The target is the regulatory protein TetR.

Target sequence: MKKSVAQKPARKPRSDAQRNRERILDVAKQVFTLRGADASMDEIAKRAKIGPGTLYRHFPTRDDLLATVYLAEVEKLAEAQRRFSAELPPIEALRAWMQVFIDYIAAKRIIAPALNAMAGGPSKVYQQSTRMMEEAANALGARAVASGDLRADVAAMDLLRAVYGLSTGGGAEDWPARARTFVDILLQGSRP

Starting binder sequence: QLSEEEQKTIEDIVFWALLHGVGGKEEDLRKFFDDEFREKFGDVPQEILDAAFEEYMKELKESQ

A model of the two together, with the target as the first chain:
Amino acid sequence: MKKSVAQKPARKPRSDAQRNRERILDVAKQVFTLRGADASMDEIAKRAKIGPGTLYRHFPTRDDLLATVYLAEVEKLAEAQRRFSAELPPIEALRAWMQVFIDYIAAKRIIAPALNAMAGGPSKVYQQSTRMMEEAANALGARAVASGDLRADVAAMDLLRAVYGLSTGGGAEDWPARARTFVDILLQGSRP
Amino acid sequence: QLSEEEQKTIEDIVFWALLHGVGGKEEDLRKFFDDEFREKFGDVPQEILDAAFEEYMKELKESQ
Repeated sequence: MKKSVAQKPARKPRSDAQRNRERILDVAKQVFTLRGADASMDEIAKRAKIGPGTLYRHFPTRDDLLATVYLAEVEKLAEAQRRFSAELPPIEALRAWMQVFIDYIAAKRIIAPALNAMAGGPSKVYQQSTRMMEEAANALGARAVASGDLRADVAAMDLLRAVYGLSTGGGAEDWPARARTFVDILLQGSRP
Repeated sequence: QLSEEEQKTIEDIVFWALLHGVGGKEEDLRKFFDDEFREKFGDVPQEILDAAFEEYMKELKESQ
């Protein structure tokens, strides 16, 4: 995911195994986007330029890979919350995080049909992602309230609901640009 | 009439279900609601979970 806020100090280099795993997850995301429920492990292995046996060692089933792809997208939100909280004033951290949340909605919409088709259903991964997103949003909101930049009667979840609402309107391809502009309006209107 | 707190709880439940794009057979959706939201929202009365489920099913039909 490309960051919408200025890059801060670089993270430590990842191991070769971690970079390989991330490459597999990126390719898998592309294939699930393209094929939905019809995505196959063989196509993923081919596009990632690895042997099928190697892929199955990392991800024993298609559902394991899909759950991992999805939870990696959710982890980007949690990592963004931690990074922005360390680097930015409270209201700017909340603003920047909401930009990442817009990207998450777009990615989630594309892969939701595949998730719903999982053999055991998506309940466990959705439960985990709900917890992670709620914790991140509430932490950012609480900081902004404590700093005096956000009204105490505005819940972080209300802000997320407002942004989500923009994703359900017409003109689906241009909604992210409108949503980013609307975040500024929302936060300005939510000042004490 | 539902209290303001009960209405808010229903809205939150429906929001999470919509954000996740929960789909599938109705019985699986009902199980998802019972498993996910009963635990998350604690001692929420079953009638509140039922109301949220009905609203979500209405939203699903309207989005098709």

Nothing here is measured; every structure and outcome is a computed prediction.

Round 1 makes the mutation W16->F in the starting binder, which serves as the template until something improves on it. W16, in the binder's first helix, rests against the target's T130, M133, E134 and M157. How does the variant stack up against the template on binding?

Result: Far behind it, by prediction. No reliable bound arrangement emerges. Phenylalanine is aromatic but smaller, so this patch probably needs the broad ring system of tryptophan.

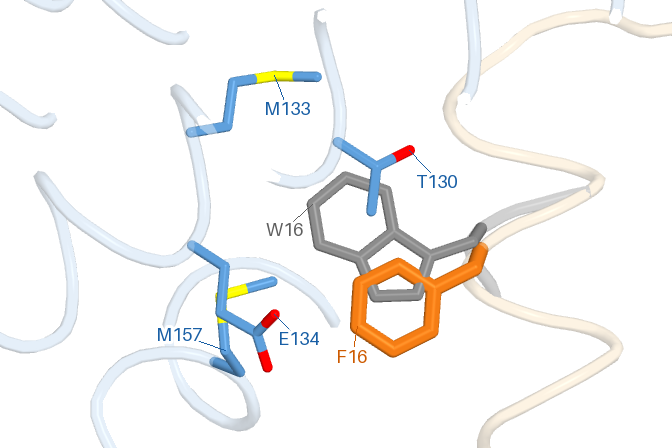
W16->F, with the old side chain in gray, the new one in orange and the target's T130, M133, E134 and M157 in blue. Dashes in these pictures mark polar contacts in a single prediction; only those that persist from model to model count as bonds in the text.

Round 2 combines H20->V and E59->R. The binder's H20, at the end of helix 1, touches the target's Y126 and T130, hydrogen-bonds to T130, and makes backbone hydrogen bonds to K108 and Y126. E59, in binder helix 3, has no lasting target contact. Which better describes the variant: a stronger binder than the template, or a weaker one?

Result: A weaker one, as modelled, with no dependable placement on the target. Losing histidine at the interface is the likelier cause, though this round cannot separate the mutations.

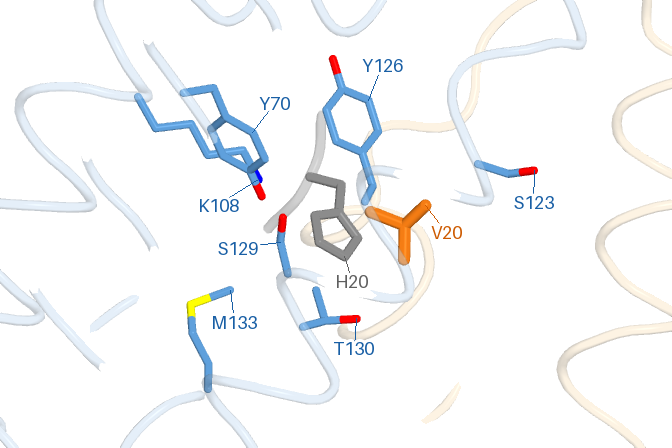
H20->V, with target residues including K108, Y126 and T130.

Round 3 pairs L19->S with F32->N. In binder helix 1, L19 nestles against the target's F101, M133 and Y164; in helix 2, F32 lies on the target's S123 and Y126. Is binding tightened or loosened?

Result: Greatly loosened, according to the prediction. The variant finds no convincing way to sit on TetR. Both mutations replace hydrophobic bulk with a smaller polar group, so either could be responsible.

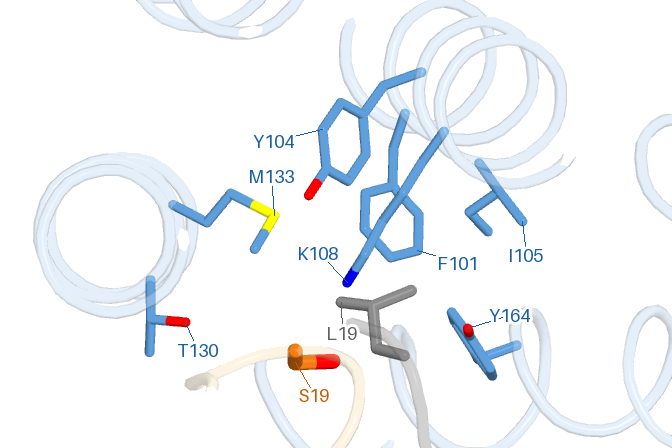
L19->S, with target residues including F101, M133 and Y164.

Round 4 tries V22->I in the loop after the binder's first helix, where valine touches the target's Y126. Is this variant predicted to be the better binder?

Result: No, it is predicted to be comparable, and the template stays. Isoleucine also rests on Y126, and its extra carbon apparently adds little.

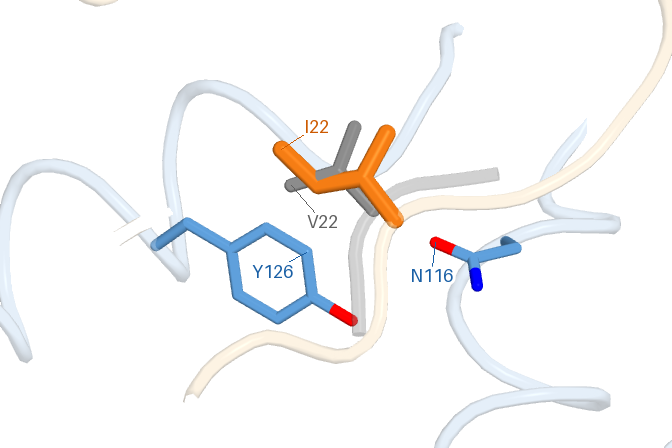
V22->I, with the target's N116 and Y126.

Round 5 makes F15->I and G21->S. F15, in binder helix 1, sits against the target's M157, L160, R161 and Y164, while the binder's loop residue G21 makes a backbone hydrogen bond to the target's N116. True or false: these mutations would cost the binder some of its binding.

Result: True, a large loss is predicted, and no trustworthy complex emerges. Isoleucine may cover the patch less well than a flat ring, or the loop may miss glycine's flexibility.

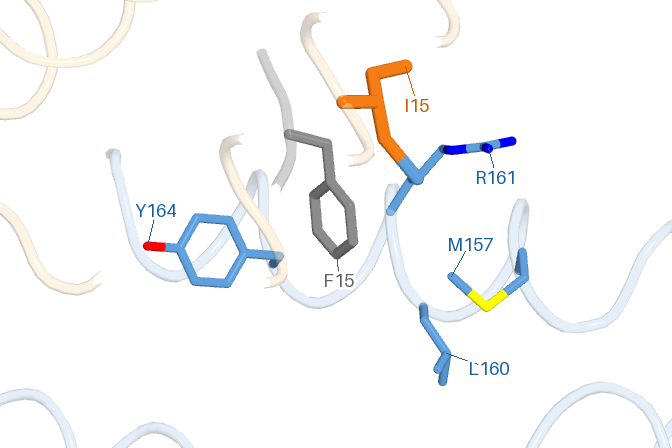
F15->I, with the target's M157, L160, R161 and Y164.

Round 6 combines H20->V and G21->V, where the binder's first helix meets its loop. H20 engages the target's K108, Y126 and T130, and G21 the target's N116. Where does this variant stand against the template?

Result: Roughly level in predicted binding, so it is not kept. V20 touches the target's S129 and M133, with a backbone hydrogen bond to Y70. V21 touches the target's Y126, with a backbone hydrogen bond to K108. The binder's L18 and L19 also gain backbone hydrogen bonds, and this rearrangement may offset what is lost.

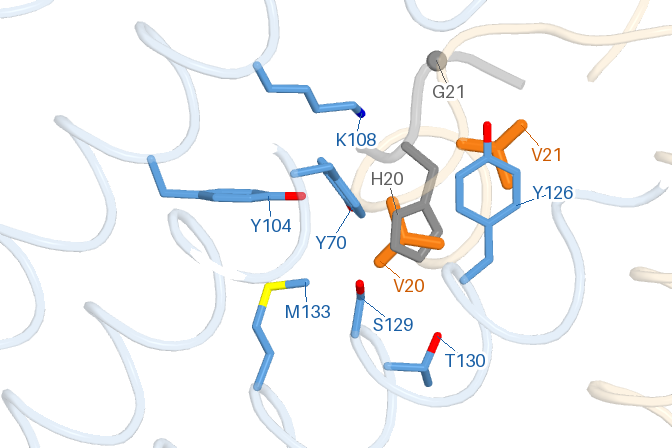
H20->V and G21->V, with target residues including Y70, K108, Y126, S129 and M133.

Round 7 pairs V22->F with E36->L. The binder's V22 touches the target's Y126. E36, in binder helix 2, lies against the target's Q127 and hydrogen-bonds to its backbone and to T130. Is the variant a stronger binder or a weaker one?

Result: A stronger binder, by prediction, and it becomes the template. F22 reaches the target's P122 as well as Y126, and L36 exchanges hydrogen bonds for packing against the target's Y126 and Q127. The binder's F32 moves onto the target's G120, G121 and P122. Wider hydrophobic coverage plausibly helps, but neither mutation can be credited alone.

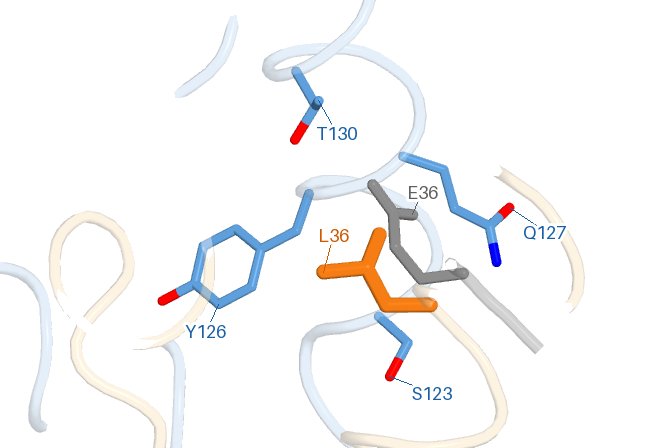
E36->L, with the target's S123, Y126, Q127 and T130.

Round 8 makes D12->N in binder helix 1, neutralizing an aspartate that forms a salt bridge with the target's R161. Does binding tighten or loosen?

Result: Seemingly neither in the prediction, and D12 stays. N12 only grazes the target's M157 and R161. However, the binder's E11 picks up a salt bridge to R161, and its W16 gains a hydrogen bond to the target's E134, which may compensate.

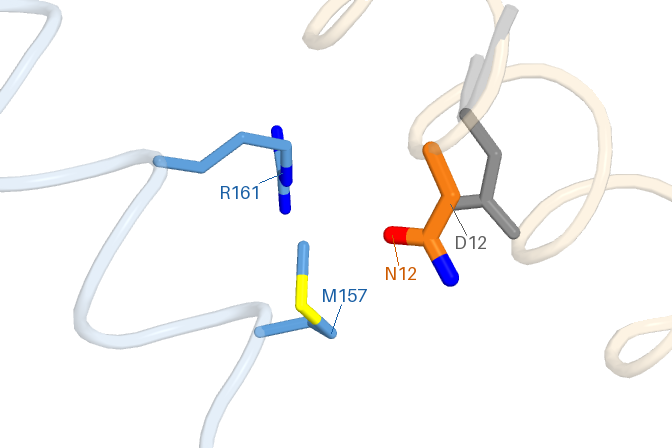
D12->N, with the target's M157 and R161.

Round 9 tries H20->F. The binder's histidine currently leans on the target's Y126, hydrogen-bonds to T130, and makes backbone hydrogen bonds to K108 and Y126. Should we expect a better binder?

Result: No, predicted binding is comparable, and H20 stays. F20 keeps the backbone bond to the target's K108 and lies against Y126, S129 and M133. The binder shifts, giving up contacts that include the bond from its G21 to the target's N116. New ring packing seems to balance the losses.

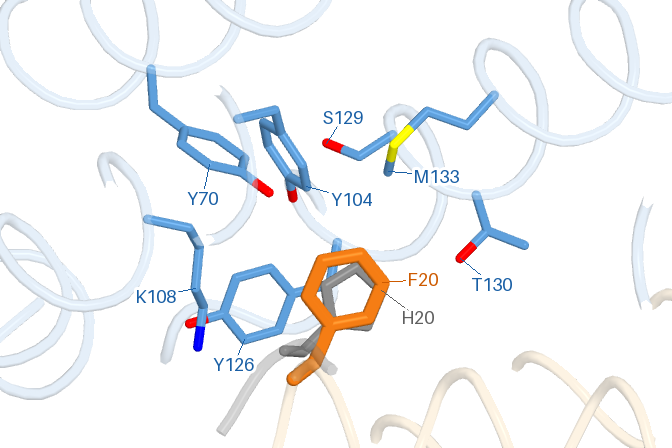
H20->F, with target residues including K108, Y126, S129 and M133.

Round 10 combines L19->K and F22->V. The binder's L19 contacts the target's F101, M133 and Y164, and its F22 covers the target's P122 and Y126. True or false: the pair would cost some binding.

Result: True, predicted binding falls sharply, with no credible bound structure. Putting a charged lysine among hydrophobic side chains is probably costly, although shrinking residue 22 may contribute.

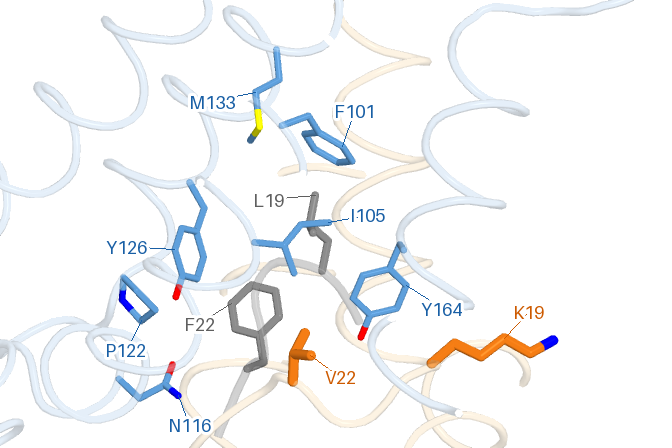
L19->K and F22->V laid onto the template's pose, with target residues including F101, P122, Y126, M133 and Y164.

Round 11 makes K31->E and L36->Y in binder helix 2. K31 has no persistent target contact, while L36 touches the target's Y126 and Q127. How does this variant compare with the template?

Result: Ahead of it in predicted binding, so both mutations carry forward. Y36 lies against the target's S123, Y126 and Q127, hydrogen-bonding to T130 and, through backbone atoms, to Y126 and Q127. E31 has no regular partner. Tyrosine's mix of ring and hydroxyl is the likelier explanation, though the charge reversal could matter too.

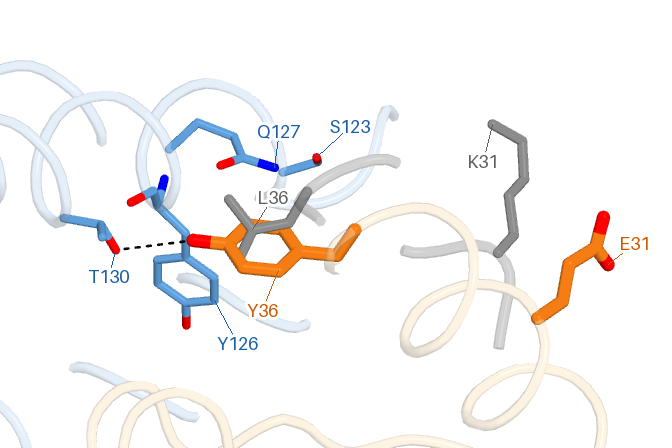
K31->E and L36->Y, with the target's S123, Y126, Q127 and T130.

Round 12 makes H20->V alone. In this template, the binder's H20 still engages the target's K108, Y126 and T130. Which fits the variant better: stronger or weaker?

Result: Much weaker, as computed. V20 keeps contact with the target's K108 and Y126 but loses the hydrogen bonds to Y126 and T130, and the binder's F15 parts from the target's L160. Phenylalanine gives up those bonds without penalty in round 9, so ring bulk may be what is missing. Valine's acceptance in round 6 comes with a mutated neighbor and rearranged contacts.

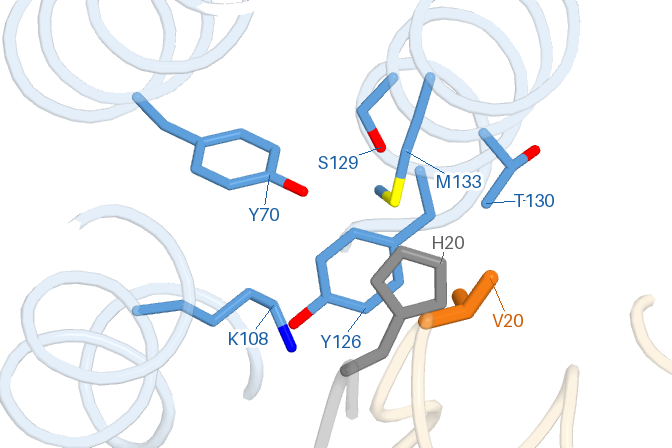
H20->V, with target residues including K108, Y126 and T130.

Round 13 tries E11->R in binder helix 1, where glutamate now forms a salt bridge with the target's R161. With this mutation, is binding tightened or loosened?

Result: Tightened, going by the prediction, and the variant becomes the template. R11 merely brushes R161. Elsewhere, the binder's F22 and D28 gain contact with the target's P122, and its H20 hydrogen-bonds to the backbone of the target's Y126, while some other contacts lapse. The local contacts do not explain the gain; a subtle reseating of the binder might.

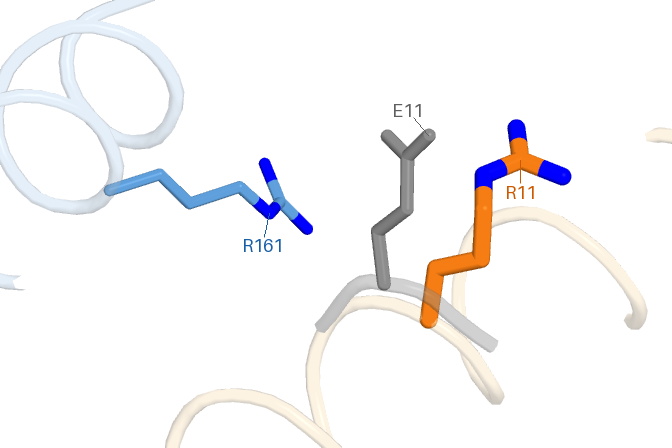
E11->R, with the target's R161.

Round 14 pairs F32->N with D35->N in binder helix 2. F32 now lies across the target's Y126, Q127 and T130, and D35 touches the target's Q127. Is the variant predicted to bind better?

Result: No, it is predicted to be far worse. Neither asparagine holds on to the target, and the binder's F22 and D28 leave the target's P122. Loss of the aromatic ring is a plausible cause that also fits round 3, but neither round isolates it.

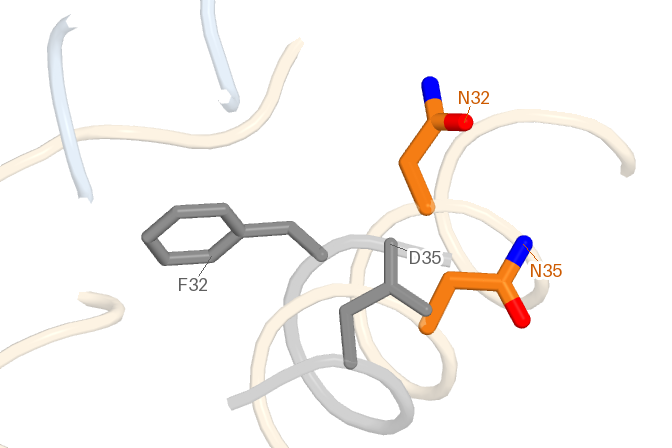
F32->N and D35->N, with the template binder laid onto the variant's pose.

Round 15 applies H20->V and G21->V to the current template. The binder's H20 hydrogen-bonds with the target's K108, Y126 and T130, and its G21 with the target's N116. True or false: these mutations would sacrifice some binding.

Result: True, the predicted loss is large, and the variant cannot be placed with confidence. The same pair is neutral in round 6, so the mutations adopted since may hinder the rearrangement seen there.

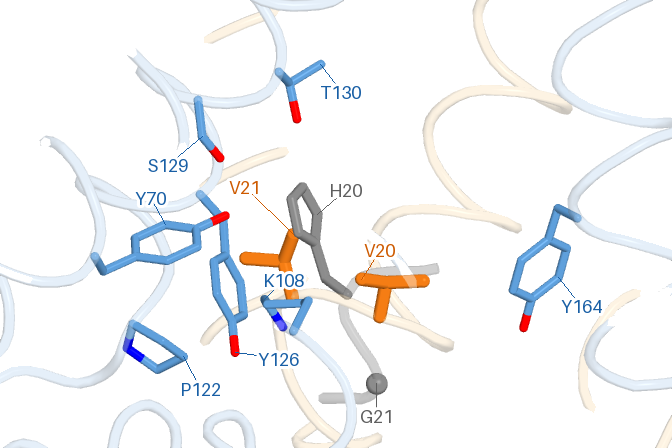
H20->V and G21->V laid onto the template's pose, with target residues including Y70, K108, Y126 and T130.

The best design overall comes from round 13. It carries E11->R, V22->F, K31->E and E36->Y, is predicted to bind far better than the start, and has a confidently modelled interface.

Final binder sequence: QLSEEEQKTIRDIVFWALLHGFGGKEEDLREFFDDYFREKFGDVPQEILDAAFEEYMKELKESQ

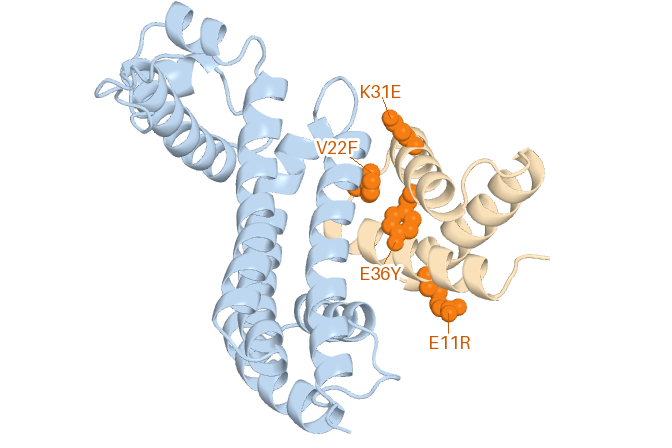
The whole final complex, with the target in pale blue, the binder in pale orange and the side chains that differ from the start as orange spheres.

The predictions favor a bulky hydrophobic face on binder helix 1: F15 against the target's M157, L160, R161 and Y164, W16 against its T130, M133, E134 and M157, and L19 against its F101 and Y164. Of these binder residues, only W16 is tested alone. Binder position 20 does most consistently well with a ring, histidine or phenylalanine, followed by glycine at 21. Around the target's P122, Y126, Q127 and T130, the predictions favor aromatic binder residues: F22, F32 and Y36, whose hydrogen bond in the final complex goes to the target's E134.

Individual salt bridges to the target's R161 appear dispensable, and arginine is favored over glutamate at binder position 11. The predictions argue against shrinking the binder's W16 or placing valine alone at 20 and, on the evidence of paired mutations, against losing the ring at 15 or making 19 or 32 polar. They also caution that mutations tolerated on one template can be costly on another.